# Mutating a nanobody against the sulfur reduction protein DsrE

The target is DsrE from a Betaproteobacteria bacterium: MAAAQKVIVVLCMAGPRNPAAAATALVYAQTARALDAVVEVHLTGESVRLAFQGEAASLYSDSKREHSIQSFFERCHEMGIKLYVCGMAMQEHHHGEALIPEVQGVAGTTSVLGQMLHEGARVLTF

The starting nanobody, numbered sequentially along its chain: DVQLVESGGGLVQPGGSLRLSCAASESIFDDPFMAWYRQGPGEQRELVAVIWKDGSTLYADSVKGRFTISRDNAKNMVYLLMSNLRPEDTAVYYCNRDSREPWGQGTQVTVSS

Here is the predicted structure of the unmutated complex.
């Protein structure tokens, strides 16, 4: 088996105040996975709030409210996409909320940049 | 390339206590956070607790109030004090600094009567 290309999708600006951008980022992650990449999604900045229980379920990618942001996380999980929250962003924004079950762990910039510099990961930022 | 070695696991009865240790091969003083994870039989690895450099902490809901994470930077150690243990806490426990390979061998905690 040839080594699969790694793609990391970072959500920084694409957070609760811009759900359409968050949905777009997650579609890029899903599309990369469908193209056989190994995919991670990292929430940083204010986007970490999307991982708090209930937040993503109350946000929609469109004005007709047909697709919650939580549904995009659920799809990512079904496809094997790993979801991480940035430790420093969590320290800033987390005040006791439970995390959605799709979160696999806490990871910082060293995880993202280390994979880019030493493991050939392609990094997309939103 | 910090190596992390977990220890302190064992067999305990329900309601018992254990303290897990995570020894780092080099200084962790400047690390922004350290975390404990666990993996039960046939389950995915899950986040248990996080400690940040400033001492603030985060706990999974399932362990909140029963587990305490701490760090001793002088000894390059991170600890997990587990109290009032339940059978569902049975798992291999791992420490990690960034959710990345390499993971250590972990330390087995088994809670059974």

All structures and outcomes here are computed predictions, not laboratory measurements.

## Mutant 1

Asp54→Ser + Leu58→Phe + Asp98→Trp + Arg100→Leu is expected to reduce affinity sharply relative to the starting design, our first template. In that template's CDR3, Asp98 hydrogen-bonds to the target backbone at Gly108 and Ser111, and Arg100 forms a salt bridge with target Glu119. Tryptophan and leucine cannot reproduce that chemistry, but the mutant has no reliable pose to show which loss matters.

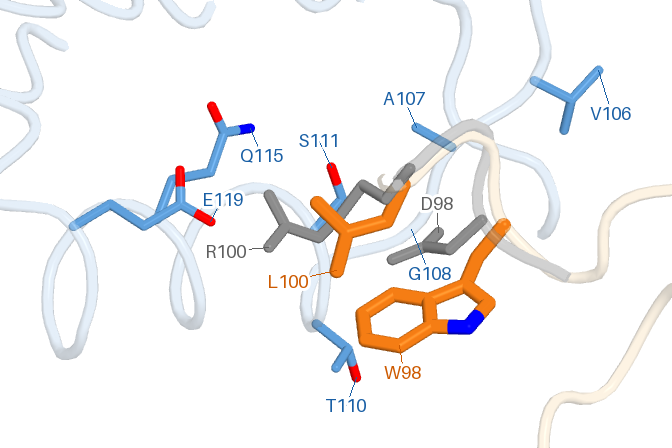
Asp98→Trp and Arg100→Leu near target Gly108, Ser111 and Glu119, with old side chains gray, new ones orange and target residues blue. Only one of the repeated predictions is pictured each time, with dashes for its possible hydrogen bonds; the discussion ignores those that don't recur across predictions.

## Mutant 2

For Trp52→Tyr + Asp98→Ser, the predicted effect is strongly negative. The template's Trp52, in CDR2, lies against target Gly87, Met90 and Gln91 and bonds to the Gly87 backbone. The mutant cannot be placed with confidence. Both replacements are smaller, so lost reach is plausible at either site.

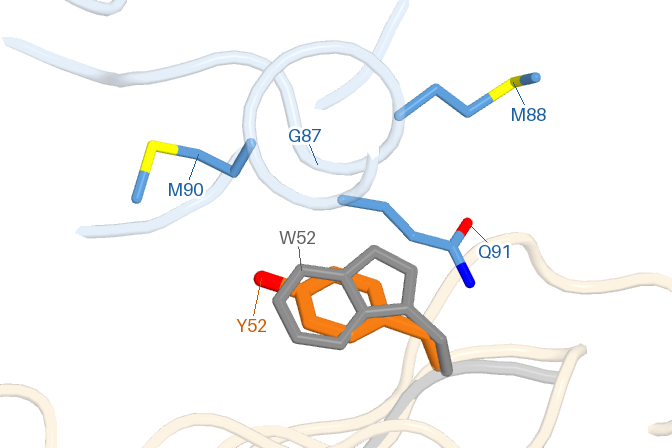
Trp52→Tyr, laid onto the template's pose, beside target Gly87, Met90 and Gln91.

## Mutant 3

Asp54→Gly + Asp98→Leu is expected to reduce affinity greatly. Glycine removes the side chain that bonds to target Gln91, while leucine offers the backbone around target Gly108 no polar partner. Either could explain why no convincing complex emerges.

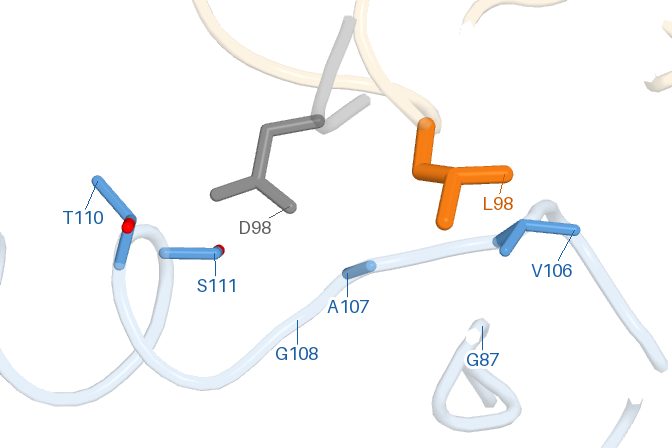
Asp98→Leu, overlaid on the template's pose, near target Ala107, Gly108 and Ser111.

## Mutant 4

Trp52→Tyr + Ser56→Gln + Leu58→Phe + Arg100→Leu is expected to enhance affinity, and this becomes the template. Where Leu58 met only target His94, Phe58 also reaches Met90 and Leu99, a largely hydrophobic patch suited to a phenyl ring. Gln56 keeps serine's hydrogen bond to target Gln91 and adds packing against it, while Tyr52 preserves the bond to the Gly87 backbone.

Leu100 still rests on target Ser111, although the Glu119 salt bridge goes, as does Asp98's packing against Ser111. Better CDR2 packing probably outweighs these losses, but no mutation is isolated. Since Tyr52, Phe58 and Leu100 are tolerated here, suspicion for the earlier failures falls on replacing Asp98.

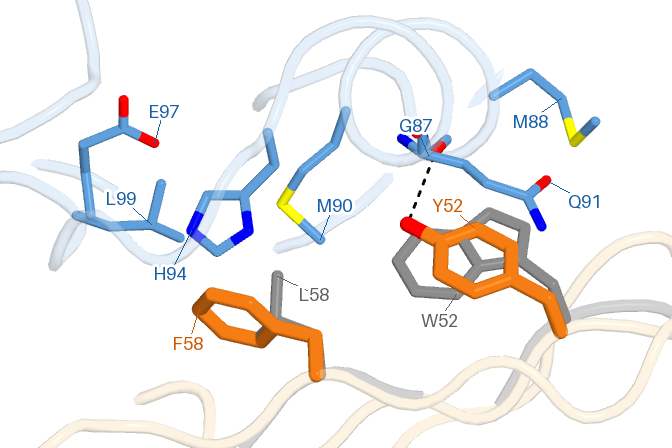
Trp52→Tyr and Leu58→Phe with target Gly87, Met90, Gln91, His94 and Leu99.

## Mutant 5

Pro32→Leu + Asp54→Tyr has a large negative predicted effect against the new template. There, Pro32 touches target Met88 and Asp54 bonds to target Gln91. The mutant's placement is uncertain; losing proline may loosen CDR1, and tyrosine may be too bulky beside Gln91.

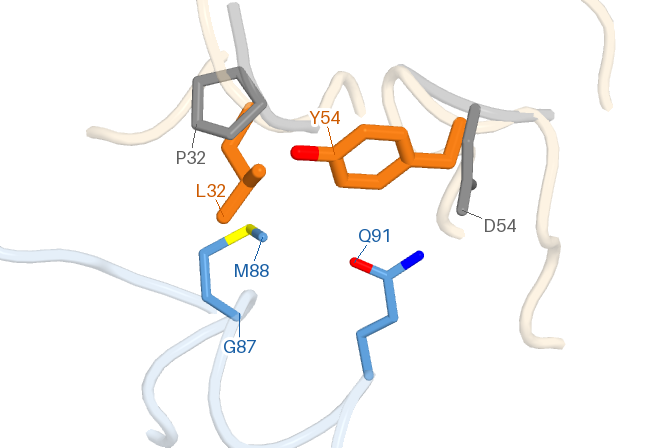
Pro32→Leu and Asp54→Tyr, laid onto the template's pose, near target Met88 and Gln91.

## Mutant 6

Phe33→Ala + Phe58→Tyr + Ser99→Gly + Leu100→Gly is expected to reduce affinity severely. The template's Phe33 covers target Gly87, Val106 and Ala107, while Ser99 and Leu100 meet target Tyr84 and Ser111, respectively. Trimming all three probably strips away too much packing, and no dependable pose remains.

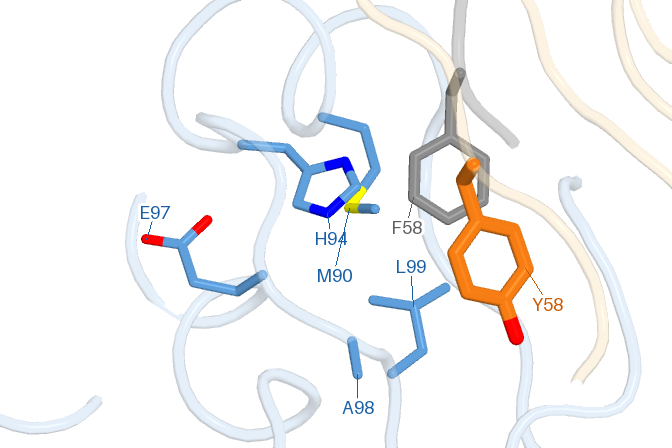
Phe58→Tyr beside target Met90, His94 and Leu99.

## Mutant 7

With Phe33→Val + Val50→Trp + Asp98→Leu + Ser99→Met, the predicted effect is heavily negative. Asp98 and Ser99 both bond to the target backbone, the latter at Val106, and both become nonpolar. Val50 only grazes target Met90 and Val106, but that need not mean there is room for tryptophan. The new contacts cannot be assigned.

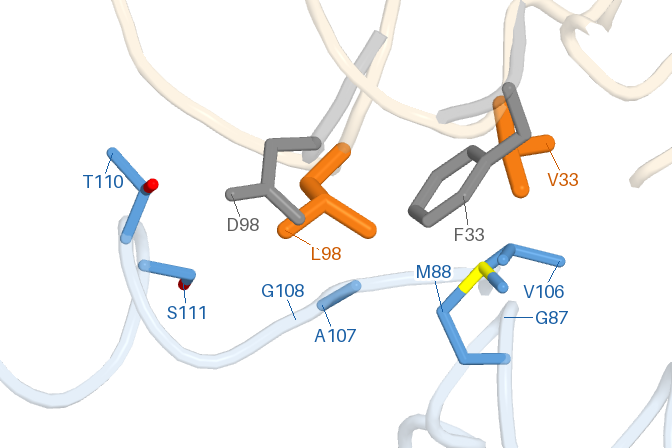
Asp98→Leu and Phe33→Val, overlaid on the template's pose, near target Gly87, Val106 and Gly108.

## Mutant 8

Phe33→Met + Tyr52→Pro is expected to reduce affinity substantially. Both original rings lie against target Gly87, whose lack of a side chain lets flat groups approach closely. Removing them, perhaps with proline also distorting CDR2, may account for the absence of a clear binding mode.

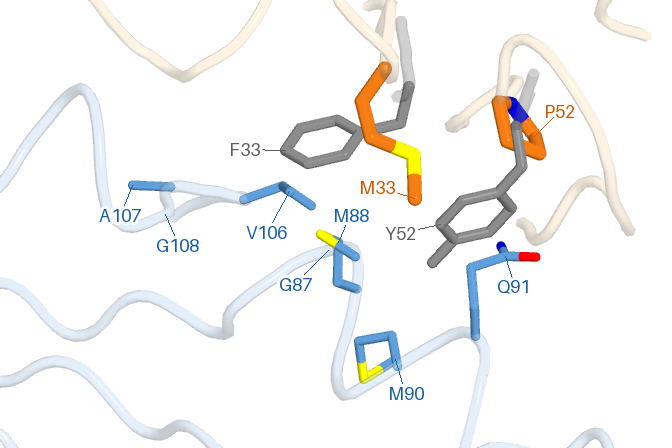
Phe33→Met and Tyr52→Pro around target Gly87, Gln91 and Val106.

## Mutant 9

The predicted effect of Phe33→Val + Leu100→Ile is strongly negative, with no trustworthy pose. Isoleucine is a fairly conservative swap beside target Ser111, so the likelier cause is valine being too short to span target Gly87, Val106 and Ala107.

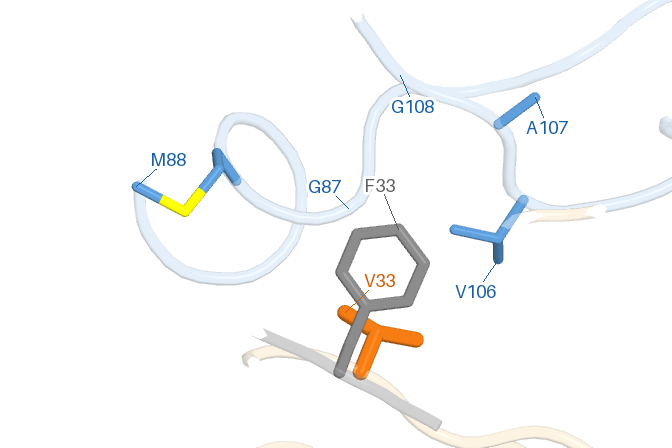
Phe33→Val with target Gly87, Val106 and Ala107.

## Mutant 10

Phe33→Tyr + Tyr52→Gly is expected to reduce affinity markedly. Glycine deletes the ring that meets target Gly87 and Gln91, and Tyr33 brings a hydroxyl to a mostly nonpolar contact. The complex is too poorly defined to separate these effects.

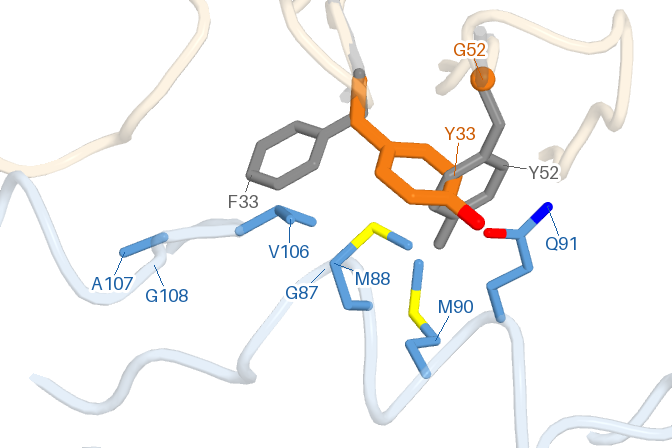
Phe33→Tyr and Tyr52→Gly, laid onto the template's pose, near target Gly87, Gln91 and Val106.

## Mutant 11

For Phe33→Leu + Phe58→Trp, the predicted effect is large and negative. Leu33 keeps target Gly87 and Val106 but loses Ala107. Trp58 retains target His94 and Leu99, trading Met90 for a bond to the Glu97 backbone.

Nearby, the binder's Tyr52 leaves Gly87 for Met90 and His94, and Asp54 loses its bond to Gln91. The new contacts apparently do not repay this rearrangement around CDR2.

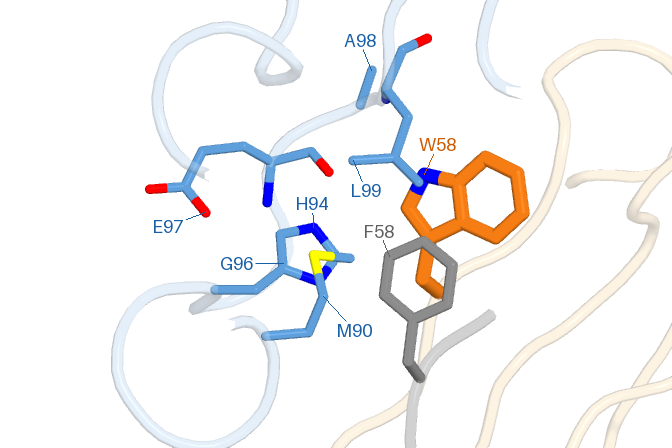
Phe58→Trp among target Met90, His94, Glu97 and Leu99.

## Mutant 12

Phe33→Tyr + Tyr52→Leu is expected to reduce affinity steeply, and yields no settled pose. Leucine is hydrophobic, but its side chain cannot replace Tyr52's hydrogen bond to the target's Gly87 backbone. Tyr33, shared with mutant 10, could equally be responsible.

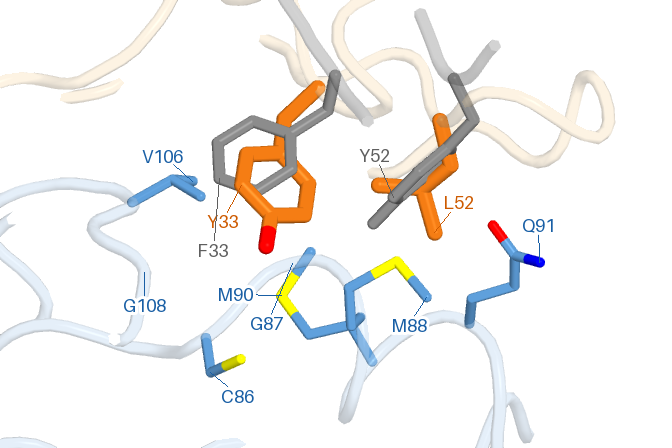
Phe33→Tyr and Tyr52→Leu near target Gly87, Met90, Gln91 and Val106.

## Mutant 13

Phe58→Asp + Ser99→Asp has a strongly negative predicted effect. In the template's arrangement, one carboxylate would face target Met90 and Leu99, and the other Tyr84. Burying charge there is probably costly, though the mutant offers no reliable geometry to check.

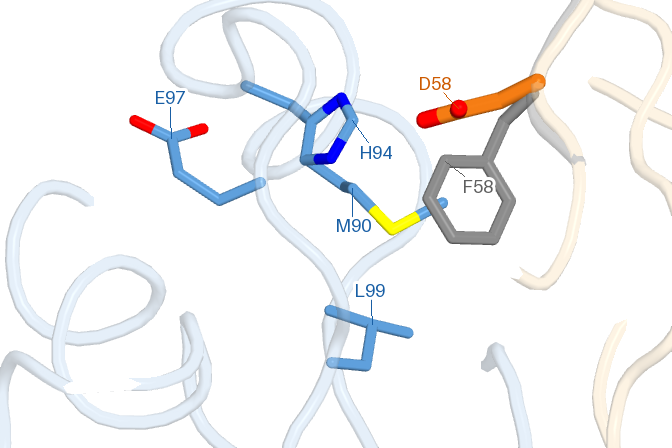
Phe58→Asp, overlaid on the template's pose, beside target Met90, His94 and Leu99.

## Mutant 14

Phe58→Tyr + Asp98→Phe is expected to reduce affinity greatly, leaving the docking uncertain. Phenylalanine cannot accept the hydrogen bonds Asp98 takes from the target backbone at Gly108 and Ser111. The added hydroxyl at binder position 58 may also fit poorly near target Leu99.

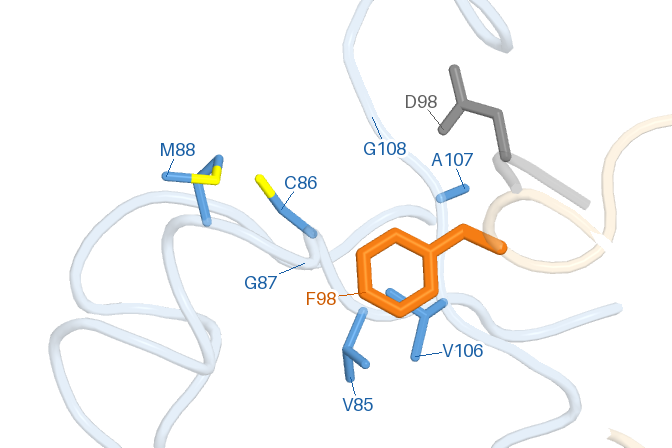
Asp98→Phe, laid onto the template's pose, near target Gly87, Val106, Ala107 and Gly108.

## Mutant 15

For Arg97→Gly + Asp98→Glu, the predicted effect is positive, and both mutations join the template. Arg97 had no persistent target contact, and Gly97 merely brushes target Val106. Where Asp98 touched Ala107 and bonded to Gly108 and Ser111, Glu98 pairs backbone to backbone with target Gly108, packs against Gly108 and Thr110, and hydrogen-bonds to Thr110.

The binder's Ser99 also gains a bond to Thr110, and Leu100 now lies against target Tyr84, Val106 and Ala107. Glycine may free CDR3 to settle differently while the longer acid reaches the threonine, but their contributions cannot be separated.

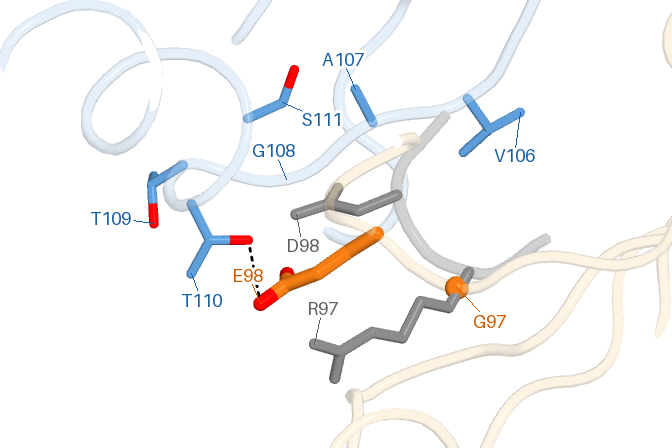
Asp98→Glu and Arg97→Gly with target Val106, Gly108 and Thr110.

## Mutant 16

Val50→Met + Glu98→Asn is expected to reduce affinity sharply against the updated template. Met50 packs more fully against target Met90 and Val106, Asn98 retains bonds to target Gly108 and Thr110, and Tyr52 gains one to the Gln91 backbone. Ser99 does lose its bond to Thr110, but the contacts hardly explain so large a drop.

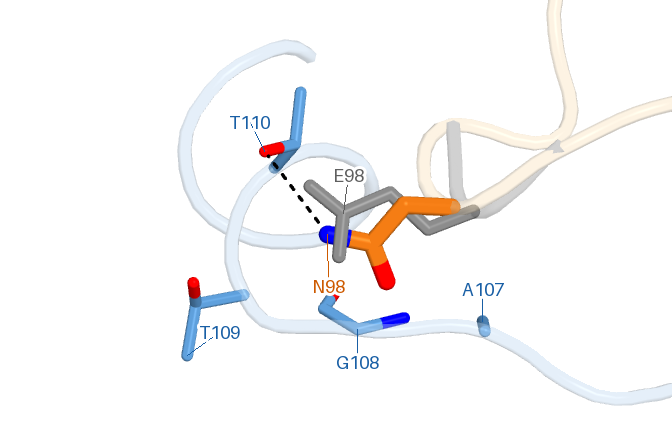
Glu98→Asn beside target Gly108 and Thr110.

## Mutant 17

The predicted effect of Tyr52→Lys + Phe58→Tyr is severely negative. Lysine puts a flexible, charged chain where a ring covered target Gly87, Met88 and Gln91. Like mutants 6 and 14, this one carries Tyr58 and lacks a credible pose, so that hydroxyl is also suspect.

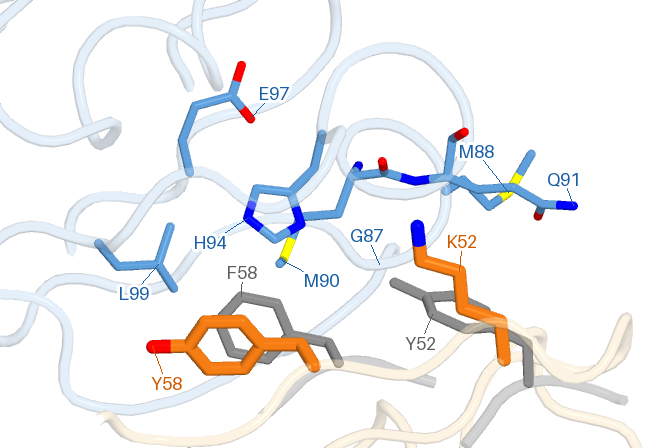
Tyr52→Lys and Phe58→Tyr near target Gly87, Gln91, His94 and Leu99.

## Mutant 18

Val50→Tyr + Gln56→Leu + Ser99→Tyr + Leu100→Tyr is expected to reduce affinity substantially. It removes the side chains at binder positions 56 and 99 that bond to target Gln91 and Thr110, and adds three large rings. Crowding is a reasonable guess, as no well-defined complex results.

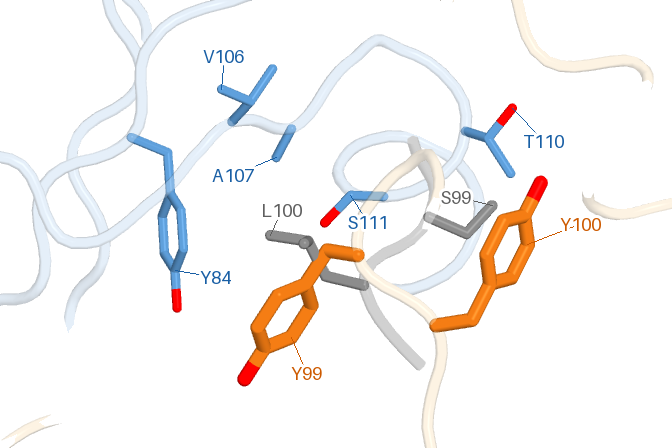
Ser99→Tyr and Leu100→Tyr with target Tyr84, Val106 and Thr110.

## Mutant 19

Pro32→Asn + Phe33→Tyr + Gln56→His + Gly97→Gln has a large negative predicted effect. Asn32 gains a bond to target Gln91, His56 switches from Gln91 to His94, and framework Leu47 picks up target Gln104 and Gly105. However, Tyr33 loses target Ala107, Gln97 makes no lasting contact, and Glu98 gives up Gly108 and Thr110 for Ala107. Losing that CDR3 anchorage probably outweighs the gains.

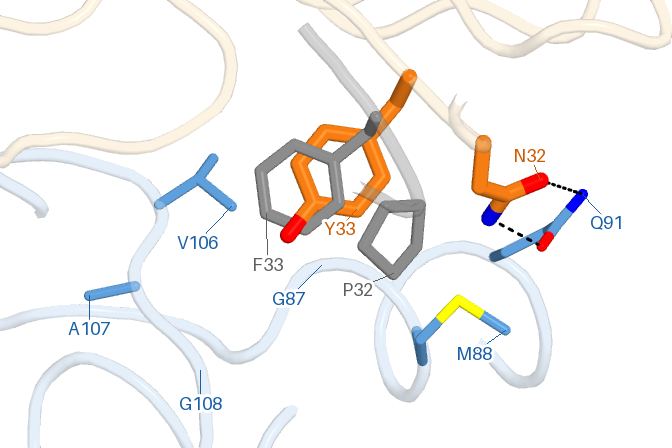
Phe33→Tyr and Pro32→Asn near target Gly87, Met88, Gln91 and Val106.

## What the predictions favor

The best design is mutant 15, carrying Trp52→Tyr + Ser56→Gln + Leu58→Phe + Arg97→Gly + Asp98→Glu + Arg100→Leu. Together these are expected to enhance affinity greatly over the start, although the modelled interface is only moderately confident.

Its sequence is: DVQLVESGGGLVQPGGSLRLSCAASESIFDDPFMAWYRQGPGEQRELVAVIYKDGQTFYADSVKGRFTISRDNAKNMVYLLMSNLRPEDTAVYYCNGESLEPWGQGTQVTVSS

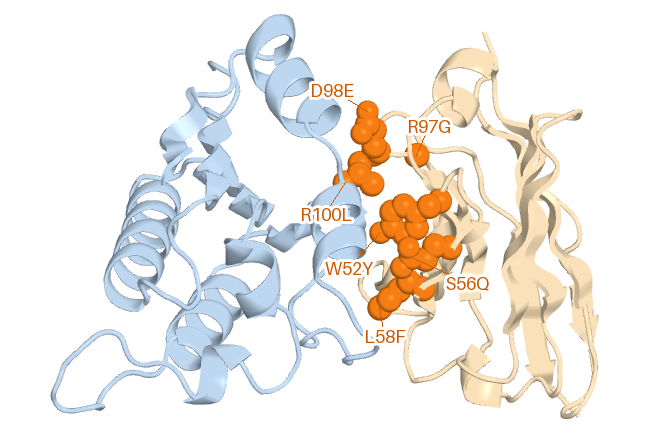
The final complex, with the target pale blue, the binder pale orange and side chains that differ from the start as orange spheres.

The predictions favor aromatic packing: phenylalanine at binder position 33 over target Gly87, Val106 and Ala107, a hydrogen-bonding ring at 52 beside Gly87, and phenylalanine at 58 against Met90, His94 and Leu99. The binder's polar Asp54 and Gln56 engage Gln91, and Pro32 meets Met88. Framework Tyr37, Gln44 and Leu47, never varied, hold target residues 104 to 106.

In CDR3, they favor glycine at 97, glutamate at 98 and serine at 99, a combination that engages target Gly108 and Thr110, followed by leucine at 100 against Tyr84, Val106 and Ala107. The Glu119 salt bridge appears dispensable.

They disfavor replacing Phe33, even with tyrosine, removing the ring at 52 or the acid at 98, enlarging Val50, and making Phe58 bulkier or more polar. Because every mutant combines changes, each of these preferences remains an inference.